# Fitting a minibinder to a bacterial polyketide cyclase family protein

How does a small helical protein cover an oily surface that has charged side chains and exposed backbone along its edge? That is the problem posed by this site on a bacterial protein of the polyketide cyclase / dehydrase and lipid transport family. Burying nonpolar atoms is generally favorable, but any polar group that loses its water needs a new partner.

Target sequence: MTRRIATAIDIDAPAAAIWRVLVDFPAYPEWNPFIRRITGEAKVGARLEVTVQPVNRKPMTFKPTVRAADPGRELRWLGRVLLPGIFDGEHAFIIEPQTKGCRLRHEETFSGLLVPAFGAMLDDTTRSFAEVNAALKRRVEG

Starting binder, 93 residues: SVEATIKELRKQYEKLKQMILQYVGSAKVLEIVINVLKEQIKETKEALKKAKEEGKEENKAFIKIYKELIKQLKKLKAEMEAKLKEAEVAEAQ

Computed backbone of the complex, before any changes:
């Protein structure tokens, strides 16, 4: 079972400026309302520690592996719960240059046998991504 | 090491339980979780059986890990079965 969350926002800034905020992991608590803490390296193969805080839920900590870290283009990581194929989440920030500024795509693909059981979590995550996108825009443009 | 892997499996079990407790409450959805757990127990028992039958020294670590995984999956399934009974009573009222 696979489900995809896809959000986007236009940010009036160069790709490099967006990238610098995305990979400045120590600063996430200052701006990101959903990813409250993230540690590790923005480097393919690196294991991150990511704490998320969905609205009206208890925080949860995951240890995903970085799958892409292309400066000014894409930051992507894959997390698995228990075993591969049970509940996997691939989180991506994709920066697409435009004539003026960039489009930020902020997406996650959930896959695995338990995905049908977690519909409410997917709904919460979609809402949280919209808030992250707006906060990122404010941080970069401000 | 095997000990470090088992410790990580126990942490992963607790994380999955926390996710289920936060997001899964209806009898219908609990049945989905229980069925997935049943199938994963079956598959892990088959993997354990194969690892034992091969008799390779290198399989001793996998055997310990499969045994621990089966234990955690069974514990989680039993907890979800208890919650299913509670949800079925509540929904019938």
């Amino acid at each position: 079972m696979t489900r995809r969350i896809a959000t986007a926002i236009d940010i009036d800034a160069p790709a490099a400026a967006i990238w610098r905020v995305l990979v400045d992991f120590p600063a996430y608590p200052e701006w990101n309302p959903f990813i409250r803490r993230i540690t590790g390296e923005a480097k393919v193969g690196a294991r991150l520690e990511v704490t998320v805080q969905p609205v009206n839920r208890k925080p949860m900590t995951f240890k995903p592996t970085v799958r892409a870290a292309d400066p000014g283009r894409e930051l992507r990581w894959l997390g698995r719960v228990l075993l591969p194929g049970i509940f996997d989440g691939e989180h991506a920030f994709i920066i697409e240059p435009q004539t003026k500024g960039c489009r930020l795509r902020h997406e996650e693909t959930f896959s695995g046998l338990l995905v049908p059981a977690f519909g409410a979590m997917l709904d919460d995550t979609t809402r949280s991504f919209a808030e992250v996108n707006a906060a990122l825009k404010r941080r970069v443009e401000g | 090491s095997v000990e470090a892997t088992i410790k990580e499996l126990r942490k992963q079990y607790e994380k999955l339980k926390q996710m289920i407790l936060q997001y899964v409450g209806s009898a219908k959805v609990l049945e989905i979780v229980i069925n997935v757990l049943k199938e994963q127990i079956k598959e892990t028992k088959e993997a354990l059986k194969k690892a034992k039958e091969e008799g390779k020294e290198e399989n001793k670590a996998f055997i310990k890990i499969y045994k621990e995984l089966i234990k955690q999956l069974k514990k989680l399934k039993a907890e979800m079965e208890a919650k299913l009974k509670e949800a079925e009573v509540a929904e019938a009222q």

All structures and effects on binding here are computed rather than measured, and they may be mistaken. Each variant is compared with the reference, the best design so far. Mutations are always in the binder, and target residues are identified as such.

## 1. L16->E

Q: What does L16->E do in helix 1?

A: Predicted binding is greatly reduced. L16 rests against target V81 and L114, whereas the glutamate variant has no reliable placement on the target. Burying a carboxylate among these nonpolar side chains probably costs too much.

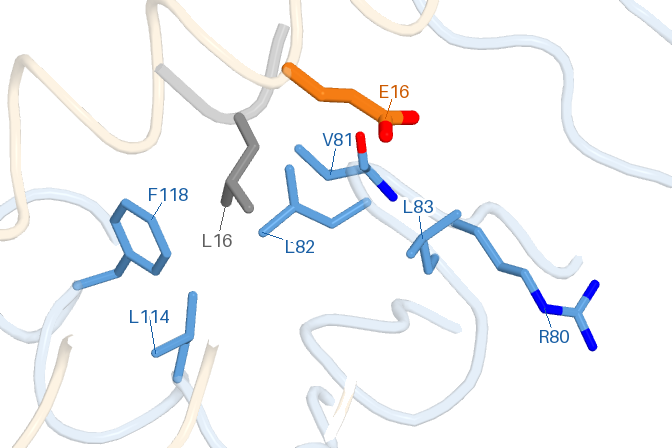
L16->E near target V81, L114 and F118, with the old side chain gray, the new one orange and target residues blue. Dashes in these pictures mark polar contacts in a single prediction; only those that persist from model to model count as bonds in the text.

## 2. V36->I

Q: How does helix 2 respond to the extra carbon of V36->I?

A: The modelled interface deteriorates. Both side chains touch target L113 and L114, but binder V33 loses its contact with target L114. The larger residue may disturb a close fit, and valine stays.

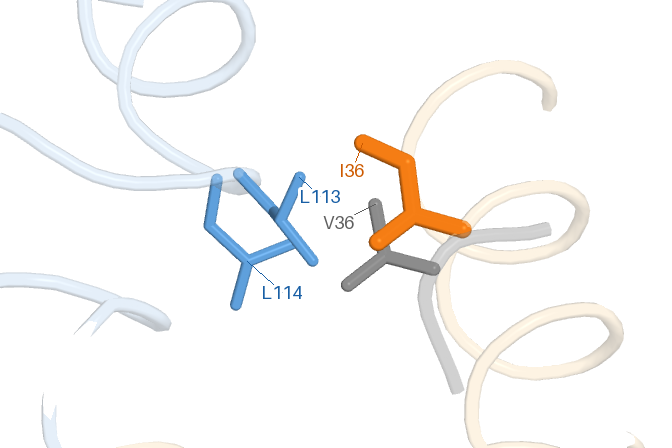
V36->I beside target L113 and L114.

## 3. L9->F and L69->I

Q: What follows from pairing L9->F in helix 1 with L69->I in helix 3?

A: Predicted binding is essentially unchanged. L9 only grazes target L82, while F9 lies against target L82 and L83, and binder L16 adds contacts with target L82 and F118. However, I69 loses the hold that L69 has on target L83. Gains and losses may cancel, and neither mutation is kept.

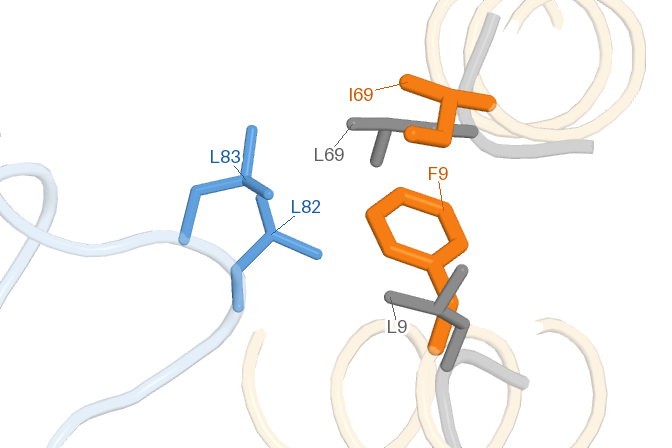
L9->F and L69->I with target L82 and L83.

## 4. V29->N

Q: V29->N puts an amide in helix 2. With what effect?

A: The modelled interface improves greatly, and this variant becomes the reference. Asparagine touches target A117 just as valine does, but binder I32 now settles against target P116 and A117. Valine branches at its beta carbon, close to the backbone, so replacing it may let this part of the helix sit more comfortably.

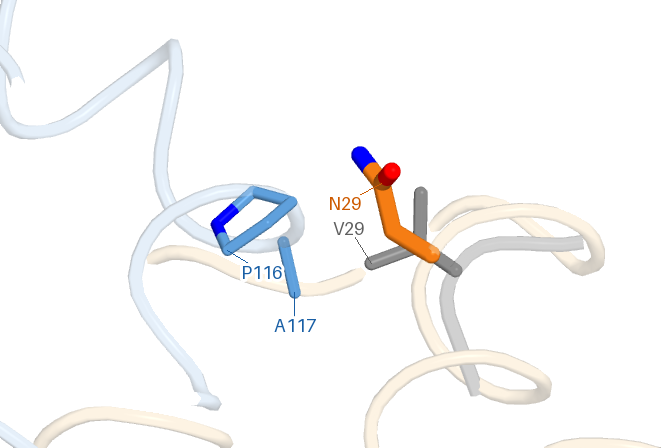
V29->N next to target P116 and A117.

## 5. M19->Q and N29->V

Q: Suppose M19->Q in helix 1 comes with N29->V?

A: Predicted binding is sharply reduced, and no dependable bound arrangement emerges. M19 nestles among target F62, V81, F87, F118 and M121, a greasy cluster that probably suits glutamine poorly. The variant also undoes the favorable mutation at position 29, so the loss cannot be assigned to glutamine alone.

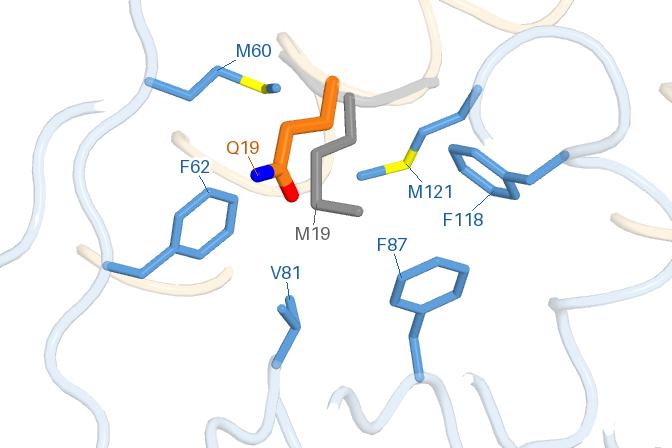
M19->Q, overlaid on the earlier design's pose, among target F62, V81, F87, F118 and M121.

## 6. M19->R and L73->I

Q: And M19->R, together with L73->I in helix 3?

A: The modelled interface deteriorates severely, leaving the binder's position uncertain. Arginine would bring a charge into the nonpolar cluster around M19, while L73 only brushes target L82. Position 19 is the likelier cause, though the two mutations are not tested separately.

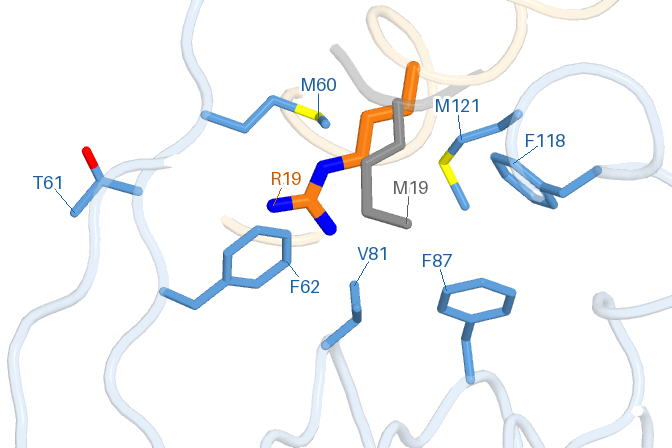
M19->R among target F62, V81, F87, F118 and M121.

## 7. Q12->R and Y23->R

Q: How does helix 1 fare with Q12->R and Y23->R?

A: Predicted binding is much reduced. In the reference, Q12 touches target L82 and hydrogen-bonds to its backbone, while Y23 spreads across target R57, M60, F118, A120, M121 and D124. The variant cannot be placed with confidence. Trading that ring for a positive charge near target R57 is a plausible cause, but either mutation could contribute.

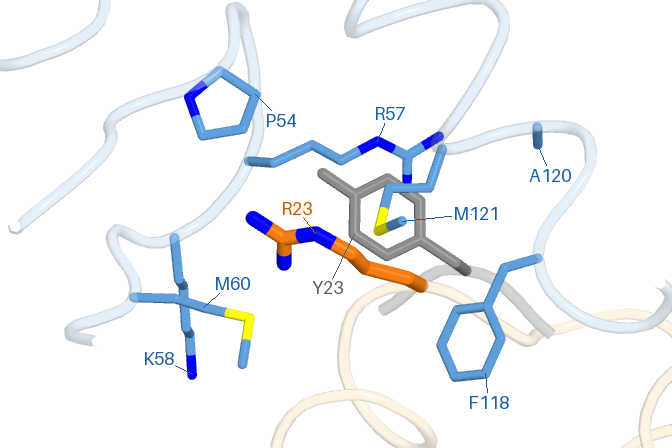
Y23->R near target R57, M60, F118 and M121.

## 8. N29->L and V33->W

Q: What do N29->L and V33->W do to the design?

A: The modelled interface deteriorates greatly, with no trustworthy bound structure. N29 ordinarily meets target A117, and V33 meets target L114. Tryptophan may be too bulky for this face of helix 2, although this variant alone cannot separate the two mutations.

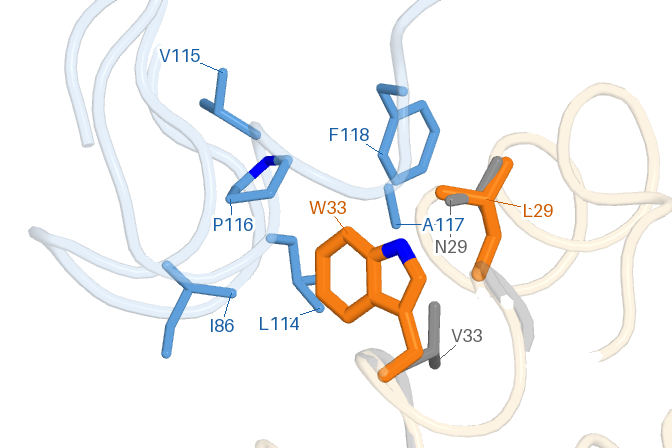
V33->W and N29->L, overlaid on the earlier design's pose, near target L114, P116 and A117.

## 9. K15->L

Q: What happens when K15->L removes a charge from helix 1?

A: Predicted binding is improved, and L15 joins N29 in the reference. Lysine hydrogen-bonds to the backbone of target T61 and touches target F62. Leucine gives up that bond but lies against target M60, F62 and V81, and binder E8 gains a salt bridge with target K63. The wider nonpolar contact and the ion pair apparently outweigh the lost bond.

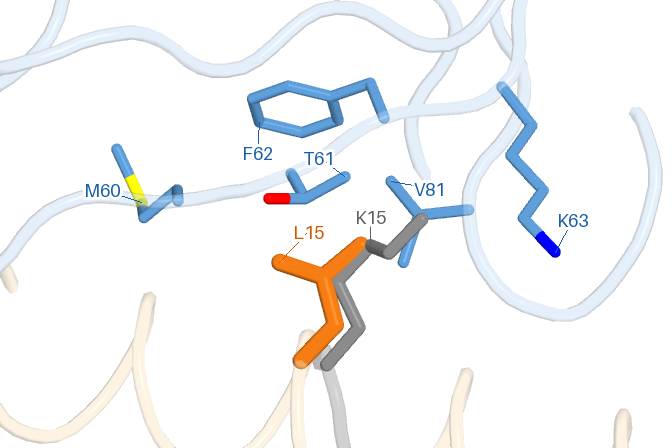
K15->L beside target M60, T61, F62 and V81.

## 10. T5->A

Q: Does T5->A, early in helix 1, make a difference?

A: Predicted binding is about the same. Alanine generally suits helices, but neither residue keeps a contact with the target, and the reference retains threonine.

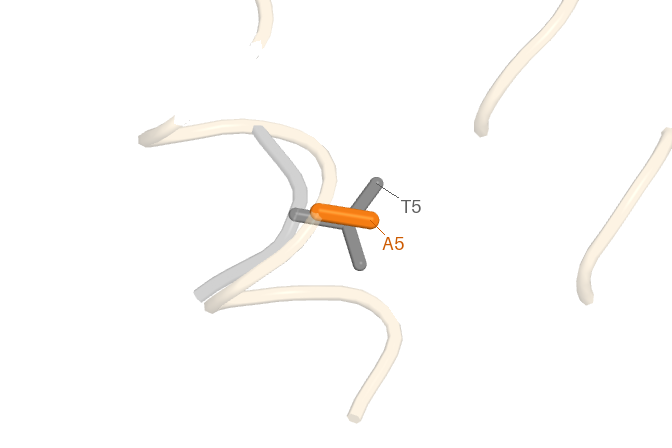
T5->A, with no target residue near enough to draw.

## 11. E31->R

Q: What comes of the charge reversal E31->R in helix 2?

A: The modelled interface holds steady, and the mutation is not adopted here. Neither side chain consistently reaches the target, which probably explains the indifference to charge.

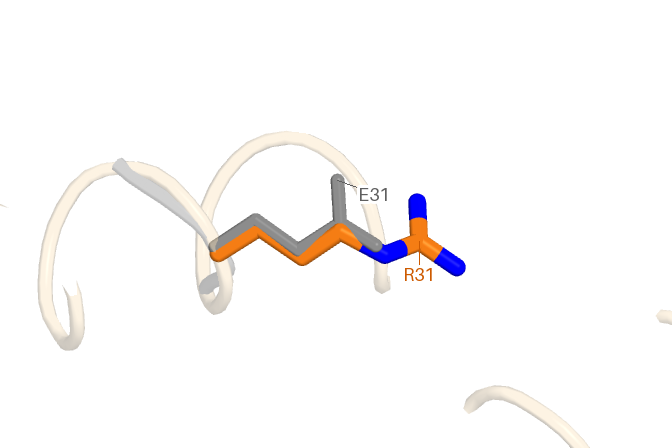
E31->R, with no target residue close enough to appear.

## 12. N29->L and K52->E

Q: How does N29->L behave alongside K52->E, also in helix 2?

A: Predicted binding is effectively unchanged, so the reference stands. L29 only skims target P116 and A117, and position 52 has no lasting target contact with either charge. The amide at position 29 thus seems dispensable, which points to tryptophan as the main trouble in variant 8.

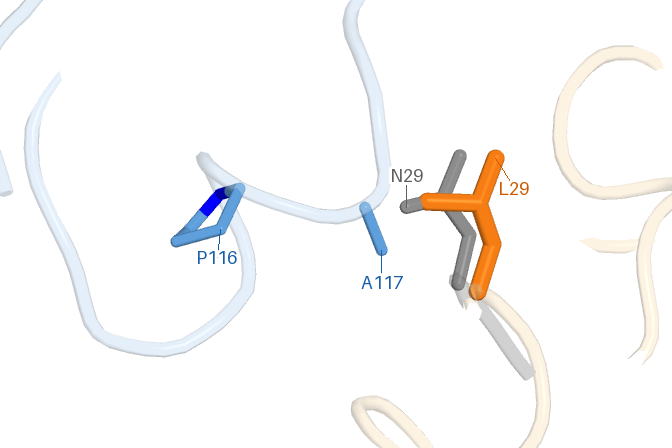
N29->L near target P116 and A117.

## 13. N29->I

Q: What about leucine's isomer, in N29->I?

A: Predicted binding is reduced. I29 still touches target A117, but binder I32 loses its contact there, even as binder L16 gains one with target F118. Isoleucine and valine are both beta-branched, while asparagine and leucine are not. Shape therefore seems to explain position 29 better than polarity does.

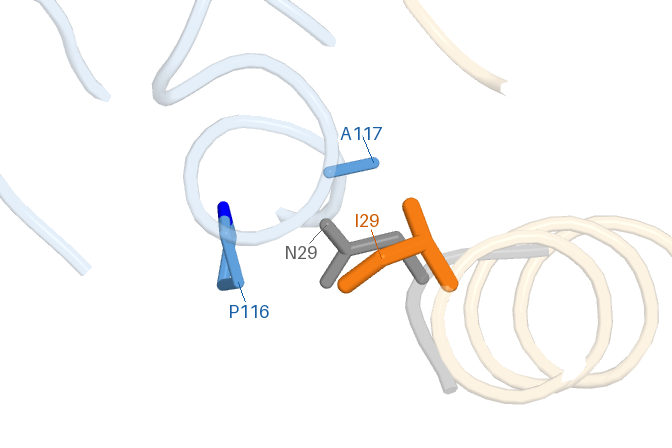
N29->I beside target P116 and A117.

## 14. Q18->Y

Q: What does a ring do in helix 1, with Q18->Y?

A: It leaves predicted binding roughly unchanged, and glutamine stays. Both residues hydrogen-bond to the backbone of target P59, and tyrosine also leans on target K58 and M60. The contacts do not explain why this brings no benefit.

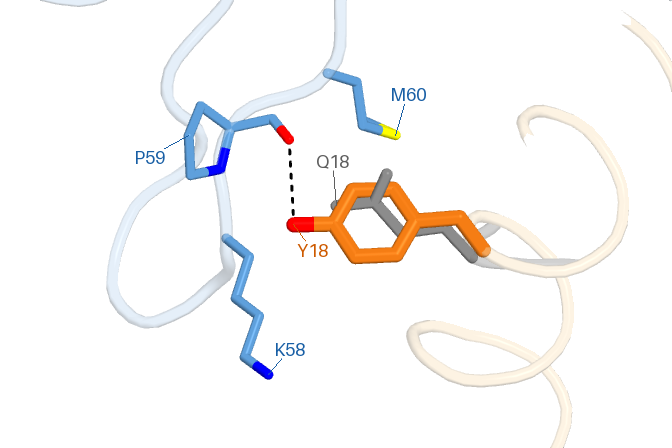
Q18->Y with target K58, P59 and M60.

## 15. Q12->G

Q: What if Q12->G removes a side chain altogether?

A: The modelled interface fares about as well as before, and the reference is retained. Glycine loses the hydrogen bond to the backbone of target L82 and makes only glancing contact with target V81 and L82. That bond seems to contribute little, which adds to the suspicion on Y23->R in variant 7 without clearing Q12->R.

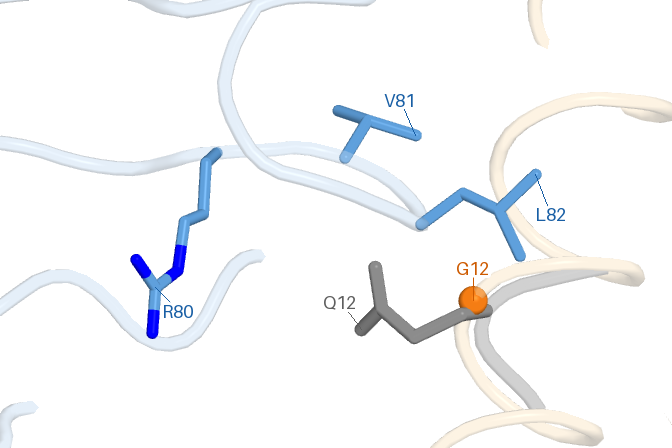
Q12->G near target R80, V81 and L82.

## 16. Y13->V and E31->R

Q: What results from Y13->V in helix 1 combined with E31->R?

A: Predicted binding is improved, and both mutations enter the reference. Tyrosine and valine each scarcely reach target L82, and position 31 still has no persistent target contact. Because E31->R alone is neutral, Y13->V probably drives the gain, by itself or in combination. The contacts do not reveal why.

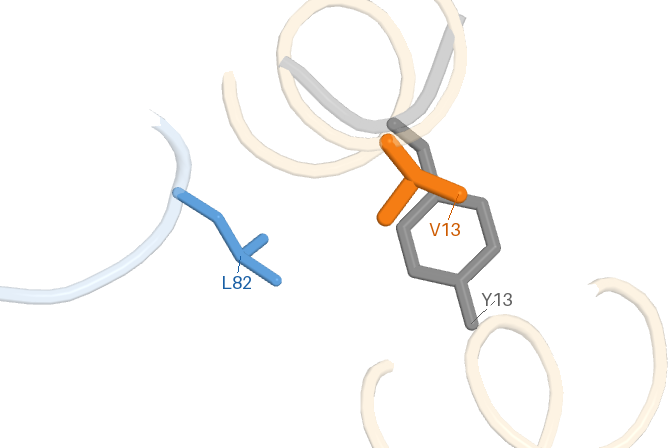
Y13->V beside target L82.

## What the target wants

The best design overall is variant 16, which carries Y13->V, K15->L, V29->N and E31->R. Its predicted binding is greatly improved over the start, and its interface is modelled with confidence.

Final binder: SVEATIKELRKQVELLKQMILQYVGSAKNLRIVINVLKEQIKETKEALKKAKEEGKEENKAFIKIYKELIKQLKKLKAEMEAKLKEAEVAEAQ

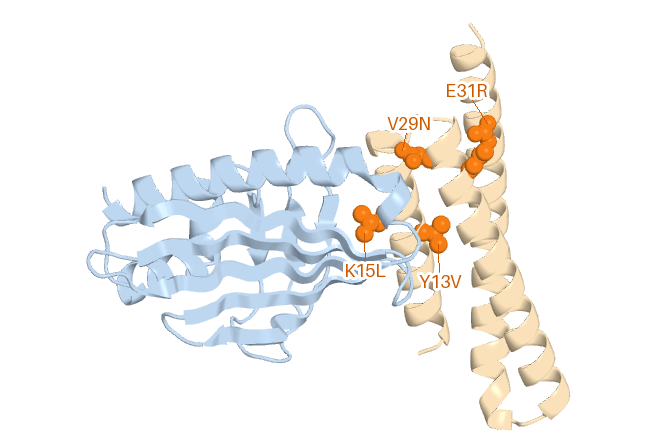
The whole final complex, with the target pale blue, the binder pale orange and side chains that differ from the start as orange spheres.

The predictions favor a nonpolar stripe on helix 1. Binder L15, L16 and M19 together cover target M60, F62, V81, F87, L114, F118 and M121, and the ring of Y23 extends the cover toward target R57. Polar contacts lie along the edge, where binder E8 pairs with target K63 and binder Q22 hydrogen-bonds to target R57 and K58.

On helix 2, they favor compact valines at positions 33 and 36 against target L114, with I32 against target P116 and A117. Position 29 does best without beta branching, as asparagine or apparently leucine.

The predictions argue against a charge at position 16, extra bulk at 36, and valine or isoleucine at 29. Less directly, through paired mutations, they also discourage polar or charged residues at 19, arginine at 23 and tryptophan at 33.